Scientist: The target is an XRE family transcriptional regulator from Actinomycetes: MRRVREQHGVDRRQLADRIGRHISSIQRWEYGHKTPLLGTIGEIADALGVDYTELITRTDKAGGVE

The starting antibody Fv, numbered sequentially along each chain, is: VH: QVQLQQSGSEMARPGASVKLPCKASGDYKPFRSIHWVKQRHGHGPEWIGNIFTFSGNSNYAEKFKNKVTLTVDRSSRTVYMHLSRLTSEDSAVYYCTRMKGLYGFFYWGQGTSLTVSS VL: DILMTQTPLSLPVSLGDQASISCRSSQNLNGYSGNIDFEWYLQRPGQSPKLLIYKASNRASGVPDRFSGSGSGTDFTLKISRVEAEDLGIYYCFQTYQRPYTFGGGTKLEIK

A model of the two together, with the target as the first chain:
Amino acid sequence: MRRVREQHGVDRRQLADRIGRHISSIQRWEYGHKTPLLGTIGEIADALGVDYTELITRTDKAGGVE
Amino acid sequence: QVQLQQSGSEMARPGASVKLPCKASGDYKPFRSIHWVKQRHGHGPEWIGNIFTFSGNSNYAEKFKNKVTLTVDRSSRTVYMHLSRLTSEDSAVYYCTRMKGLYGFFYWGQGTSLTVSS
Amino acid sequence: DILMTQTPLSLPVSLGDQASISCRSSQNLNGYSGNIDFEWYLQRPGQSPKLLIYKASNRASGVPDRFSGSGSGTDFTLKISRVEAEDLGIYYCFQTYQRPYTFGGGTKLEIK
Repeated sequence: MRRVREQHGVDRRQLADRIGRHISSIQRWEYGHKTPLLGTIGEIADALGVDYTELITRTDKAGGVE
Repeated sequence: QVQLQQSGSEMARPGASVKLPCKASGDYKPFRSIHWVKQRHGHGPEWIGNIFTFSGNSNYAEKFKNKVTLTVDRSSRTVYMHLSRLTSEDSAVYYCTRMKGLYGFFYWGQGTSLTVSS
Repeated sequence: DILMTQTPLSLPVSLGDQASISCRSSQNLNGYSGNIDFEWYLQRPGQSPKLLIYKASNRASGVPDRFSGSGSGTDFTLKISRVEAEDLGIYYCFQTYQRPYTFGGGTKLEIK
């Protein structure tokens, strides 16, 4: 999640705004303190303009989002 | 390329409700967020809100929260905008639109002209 | 809500002229990475809006190079180097920095 977000030049505030969440939720997901639900992963993917599978193919093997 | 198909014209009486479709077609996989824009004749556009077609969650401008409800039928790739308690102020063209990645609203429907009259 | 103020409201031109349209936002639109959630749209009579410029300065696919966008922060400009007949219509600026997303009031580019 963090790597893909940064590659597209989207800061945490922008992502939080686009998905209608508090910025602290973005921070907890990116630091590995909480795993977002699949529906939320889909919203993040839409907000970043990527396919949702780009967000789960590496995080599932390492746990947490990069 | 993605195409957004809307109905051309809708008529309604004051106090009624209407349901405006926006059907996505083309090479659109996965189905992405759909935004809605209102434009009254002679006025600039106004952003209404969006719906995430994957989760079904929606966001609304405060002005439209008590007027508009967005829903999605994933099987038909159709988003619906529901307008309630119609007044003449709801007479407008309503566009559905979608971003191309992070590069702005590139894909637009042709708009639905809603007329609310006695 | 972020207010988007366009000037002028109407811009009469002759074909071949250069045109310049300004938009000012009520707050800074710059993102952390230098990306700017600011866009320009053209709406021809009876048509849907058409994206011209995204991220303040990038031309959308299929937009001629006579269109250029510039600016950052709160002040943005659209320039057309040689106005052609298909460029006539109403131009809108738009921000997606913060919900609710808001358009400017429009600038009508029309023949003198």

All structures and binding changes here are computed predictions, not measurements.

Does heavy S55→T make this binder stickier to the target?

Colleague: No, it is predicted to be about equally sticky. In CDR-H2, threonine keeps serine's hydroxyl, its hydrogen bond to target E43 and its packing against target G39 and E43. The starting design remains the reference, the best so far, on which each new design is built.

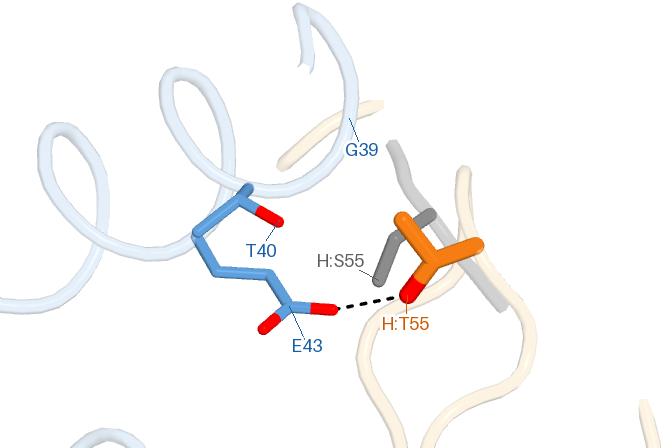
Heavy S55→T beside target G39 and E43, with the old side chain gray, the new one orange and target residues blue. Here and below, any dashes link polar atoms that lie close in one sampled model; some don't hold up in repeat predictions, and the text doesn't count them.

Scientist: Tell me if light D37→Q + light Y97→S compromises binding.

Colleague: No, predicted binding is intact. In CDR-L1, glutamine keeps the hydrogen bond to target Q14 but, being uncharged, loses the salt bridge to target R18. In CDR-L3, serine's backbone still bonds to target R13, though the ring's packing is gone. A new salt bridge from heavy R32 to target D46 may compensate. Neither mutation is kept.

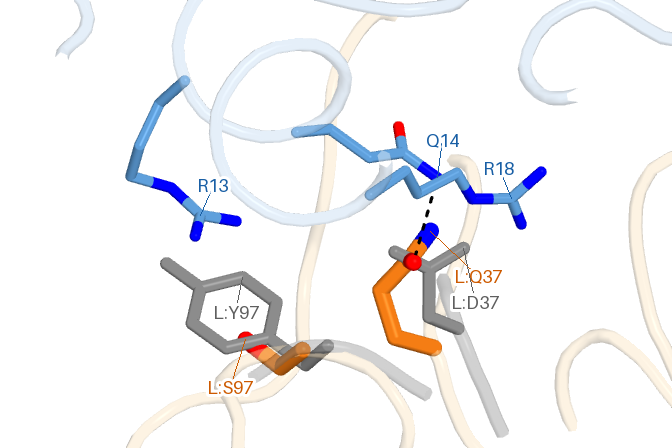
Light D37→Q + light Y97→S with target R13, Q14 and R18.

Scientist: Is heavy F52→Y + light N35→I favourable or unfavourable for binding?

Colleague: Unfavourable, by the prediction. In the reference, heavy F52 in CDR-H2 lies against target I19, E43 and D46, while light N35 in CDR-L1 hydrogen-bonds to the backbone of target G9. The variant cannot be placed reliably, so contacts don't reveal which mutation hurts. The reference stands.

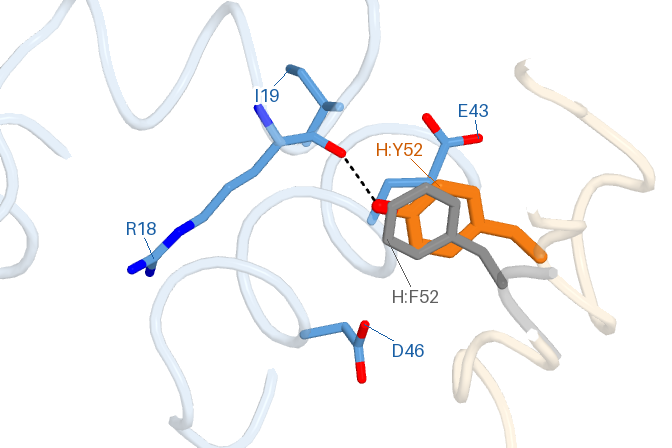
Heavy F52→Y with target I19, E43 and D46.

Scientist: What does light Y97→F do to affinity?

Colleague: It leaves predicted affinity about the same. Phenylalanine rests against target R13 and bonds to it through its own backbone, just as tyrosine does, so the hydroxyl seems dispensable. The reference is unchanged.

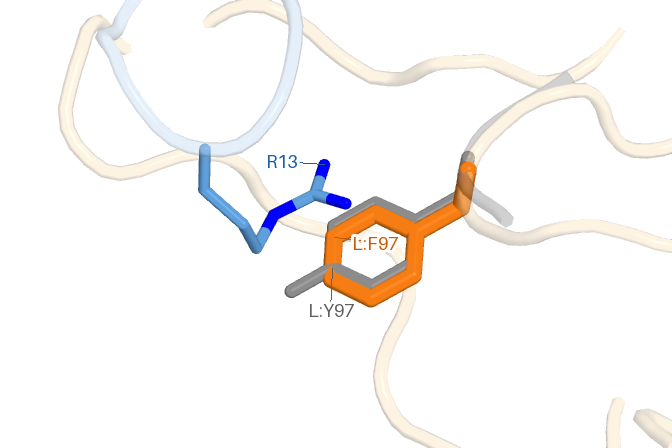
Light Y97→F beside target R13.

Scientist: Does heavy S33→N + light Y101→E make the binder stickier?

Colleague: No, it is modelled as about equally sticky. In CDR-H1, asparagine replaces serine's backbone hydrogen bond to target D46 with a side-chain bond and packing. In CDR-L3, glutamate loses tyrosine's hydrogen bond to target D17 and finds no lasting partner. Gains and losses may cancel, and neither mutation carries forward.

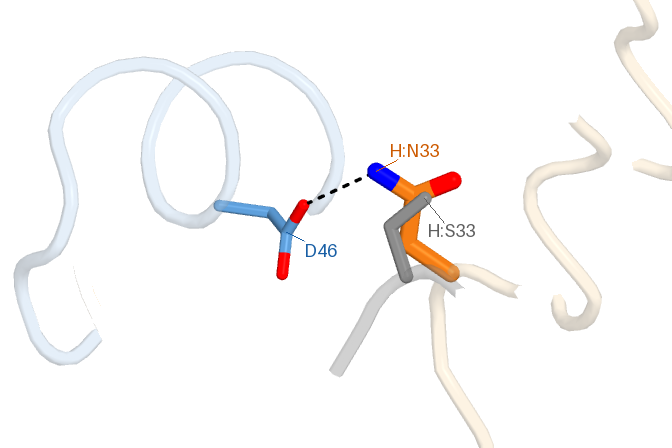
Heavy S33→N beside target D46.

Scientist: Tell me if heavy F54→G compromises binding.

Colleague: No, binding is expected to hold. This CDR-H2 ring covers L38, G39 and G42 on a target helix, whereas glycine makes no persistent contact. The contacts don't explain why that loss is tolerated. The reference keeps phenylalanine.

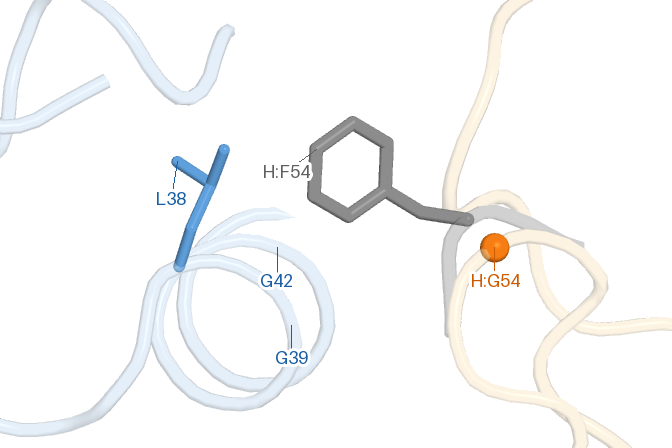
Heavy F54→G with target L38, G39 and G42.

Scientist: State whether heavy F52→D + light D37→E is favourable or unfavourable.

Colleague: Unfavourable for predicted binding, and no dependable pose emerges. Aspartate would replace a ring with negative charge near target E43 and D46, which could repel it. Glutamate keeps the charge that pairs light D37 with target R18, but is longer. Either could contribute, and both are dropped.

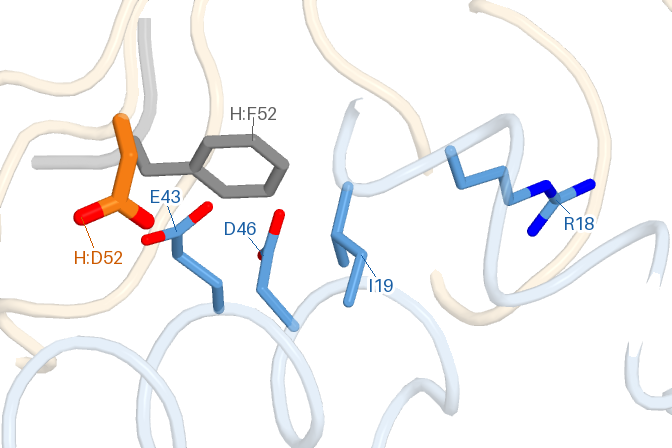
Heavy F52→D with target I19, E43 and D46.

Scientist: What does heavy L102→Q + light Y32→S do to affinity?

Colleague: It raises predicted affinity. In CDR-H3, leucine's packing against target H8, V10 and L48 gives way to a hydrogen bond from glutamine to the backbone of target H8. In CDR-L1, serine keeps tyrosine's backbone bond and packing with D11, in a target loop, and adds a side-chain hydrogen bond to it, perhaps because its hydroxyl is better placed. Heavy R32 also gains a salt bridge to target D46. The credit can't be divided, and both mutations enter the new reference.

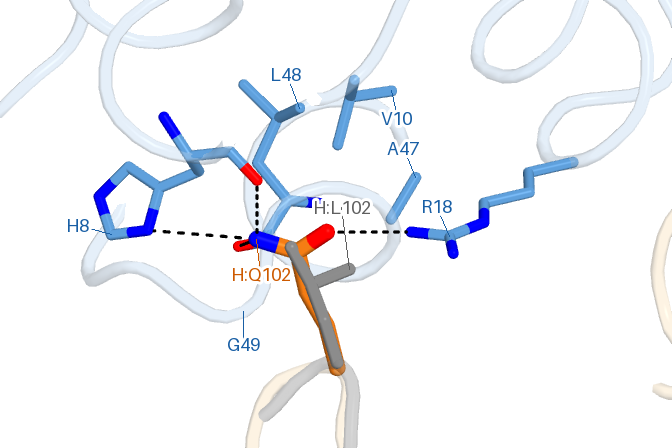
Heavy L102→Q with target H8, V10, R18 and L48.

Scientist: Does heavy N57→R make the binder stickier?

Colleague: Yes, stickier in the prediction. This CDR-H2 position exchanges a hydrogen bond with target E43 for a salt bridge. The longer arginine also bonds to the backbone of target I19 and lies against target R21. That brings two positive charges close, but the gains apparently outweigh any repulsion. This design becomes the reference.

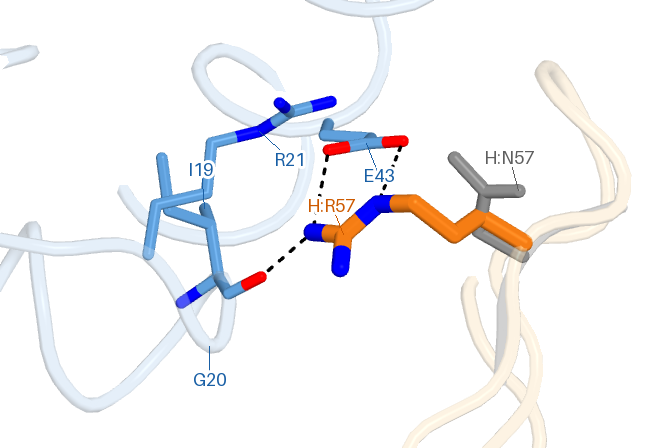
Heavy N57→R with target I19, R21 and E43.

Scientist: Tell me if light Y101→F compromises binding.

Colleague: Yes, predicted binding is severely compromised. Without its hydroxyl, the ring loses the hydrogen bond to target D17 and only grazes target D17 and R18. The backbone of light R99 also loses its bond to target D17. The hydroxyl seems important in this reference, although glutamate here is tolerated in the earlier design, alongside heavy S33→N. Tyrosine stays.

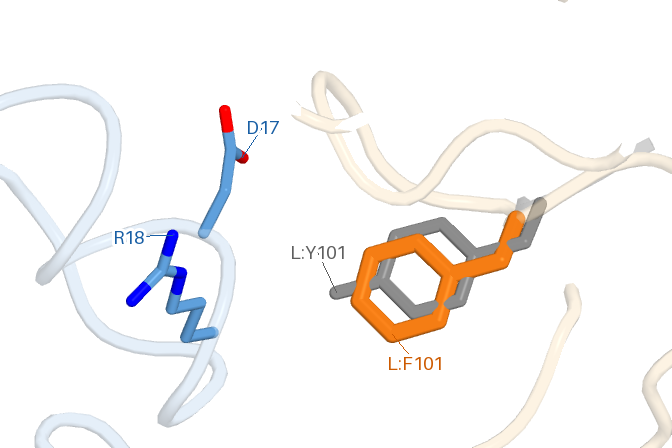
Light Y101→F with target D17 and R18.

Scientist: Is heavy F52→H + light N35→D favourable or unfavourable?

Colleague: Strongly unfavourable, as modelled. Histidine still meets target E43 and D46 but loses the hydrophobic contact with target I19. Aspartate lacks asparagine's hydrogen-bond donor, and the bond to the backbone of target G9 disappears. Either loss could matter, and the reference stands.

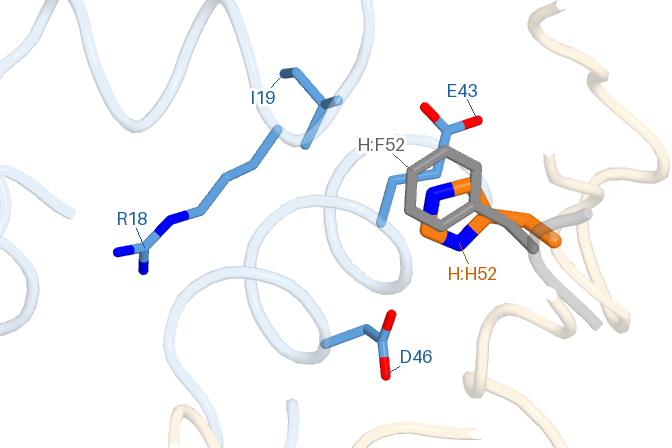
Heavy F52→H with target I19, E43 and D46.

Scientist: What does heavy F52→N + light Y97→E do to affinity?

Colleague: It sharply reduces predicted affinity. The small, polar asparagine touches target E43 but no longer target I19 or D46. Glutamate trades tyrosine's packing and backbone bond with target R13 for a salt bridge to it and a hydrogen bond to target Q14. Lost ring packing may outweigh those gains, though the two mutations can't be separated. Neither is kept.

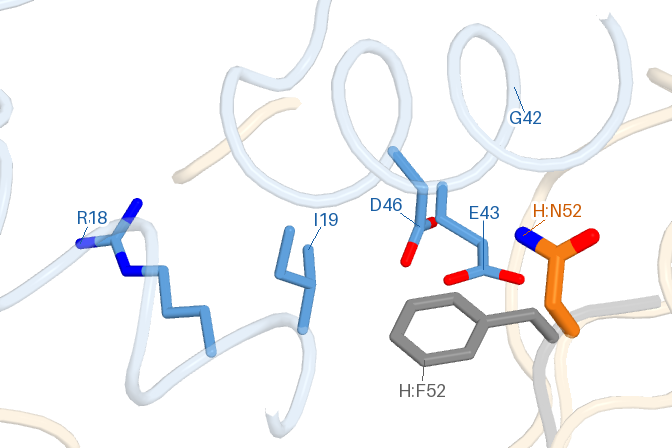
Heavy F52→N with target I19, E43 and D46.

Scientist: Does heavy Q102→L + light Q98→R make the binder stickier?

Colleague: No, it is predicted to be less sticky. In the current reference, heavy Q102 hydrogen-bonds to target R18 and the backbone of target H8. Leucine can do neither and just rests against target L48. In CDR-L3, a glutamine that skims target D17 becomes an arginine near the like-charged target R13. Both changes are plausible costs, and the reference stays.

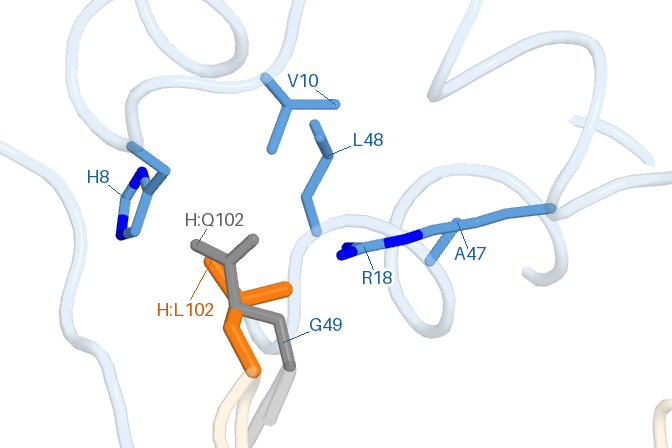
Heavy Q102→L with target H8, R18 and L48.

Scientist: Tell me if heavy F54→V compromises binding.

Colleague: Yes, computed binding weakens. Valine reaches only target G42, giving up the ring's contacts with target L38 and G39. Lost packing alone is an incomplete explanation, since glycine is tolerated in the starting design. Valine's branched shape or the changed reference may account for the difference. Phenylalanine stays.

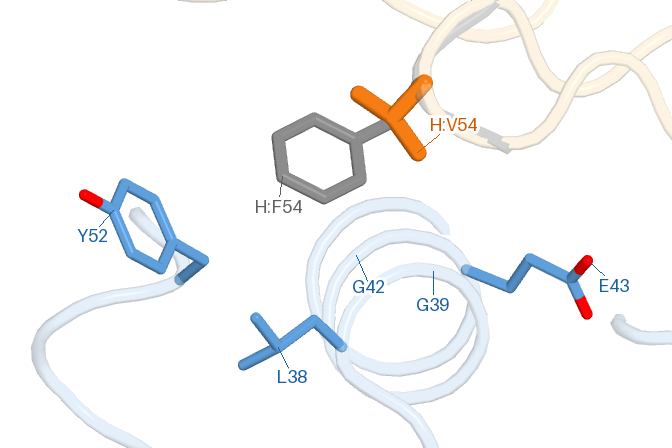
Heavy F54→V with target L38, G39 and G42.

Scientist: State whether heavy G101→P is favourable or unfavourable.

Colleague: Unfavourable in the prediction. This CDR-H3 glycine hardly meets the target, while proline settles against target A47, L48 and G49. However, heavy R32 loses its salt bridge and hydrogen bond with target D46, and heavy Q102 loses its bond to target R18. Proline's rigidity may shift the loop at the expense of those polar contacts. Glycine is retained.

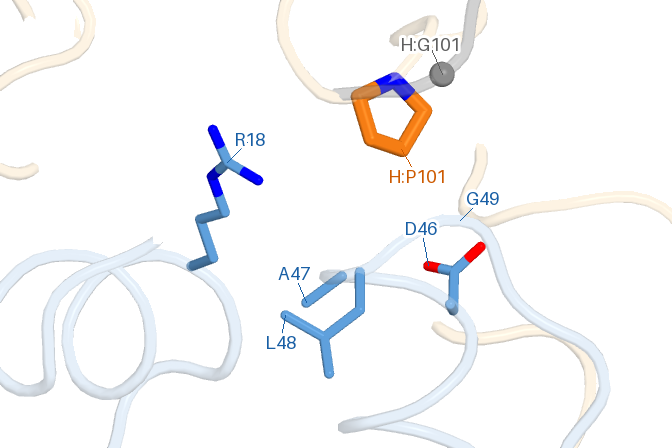
Heavy G101→P, with the old binder overlaid on the new pose, near target R18, D46, A47, L48 and G49.

Scientist: What does heavy F52→I + light R99→G do to affinity?

Colleague: It greatly reduces expected affinity. Isoleucine is hydrophobic but lacks the flat ring that spans target I19, E43 and D46. Glycine removes a CDR-L3 side chain that hydrogen-bonds to the backbones of target D17 and R18. The variant's placement is too uncertain to show which matters more, and neither is kept.

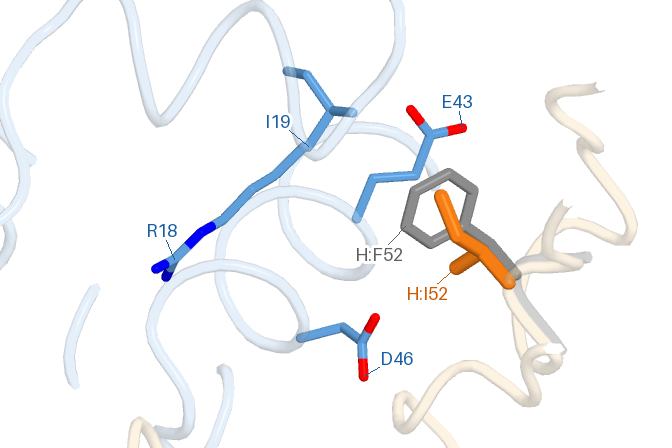
Heavy F52→I with target I19, E43 and D46.

Scientist: Which design is best overall?

Colleague: The one carrying heavy N57→R + heavy L102→Q + light Y32→S. It is predicted to bind far better than the start, with moderate confidence in the modelled interface. Its sequence is: VH: QVQLQQSGSEMARPGASVKLPCKASGDYKPFRSIHWVKQRHGHGPEWIGNIFTFSGRSNYAEKFKNKVTLTVDRSSRTVYMHLSRLTSEDSAVYYCTRMKGQYGFFYWGQGTSLTVSS VL: DILMTQTPLSLPVSLGDQASISCRSSQNLNGSSGNIDFEWYLQRPGQSPKLLIYKASNRASGVPDRFSGSGSGTDFTLKISRVEAEDLGIYYCFQTYQRPYTFGGGTKLEIK

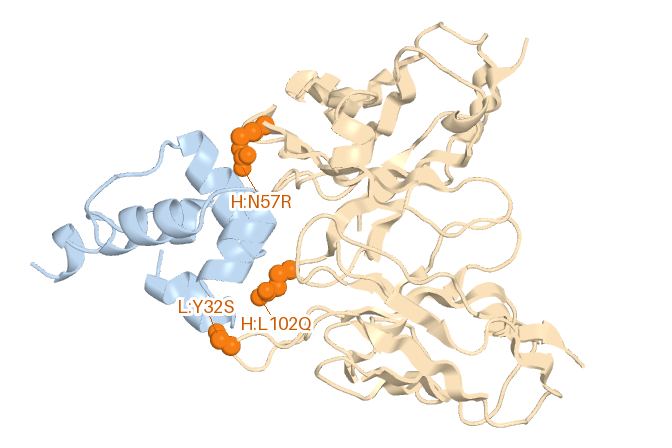
The final complex, with the target pale blue, the binder pale orange and side chains that differ from the start as orange spheres.

Scientist: What does this target want from a binder?

Colleague: The predictions favour well-placed polar contacts alongside aromatic packing. They prefer arginine at heavy 57, pairing with target E43. They also favour, as a pair, glutamine at heavy 102 for target H8 and R18 and serine at light 32 for target D11. In that setting, light 101 does better with tyrosine's hydroxyl facing target D17, heavy 54 with phenylalanine than valine, and heavy 101 with glycine than proline.

Phenylalanine looks safest at heavy 52, against target I19, E43 and D46. Every design replacing it fares worse, though each carries a second mutation. Heavy 55 and light 97 accept conservative changes in the starting design. The predictions suggest avoiding extra packing that costs existing hydrogen bonds and, more tentatively, charges placed beside like charges without a compensating partner.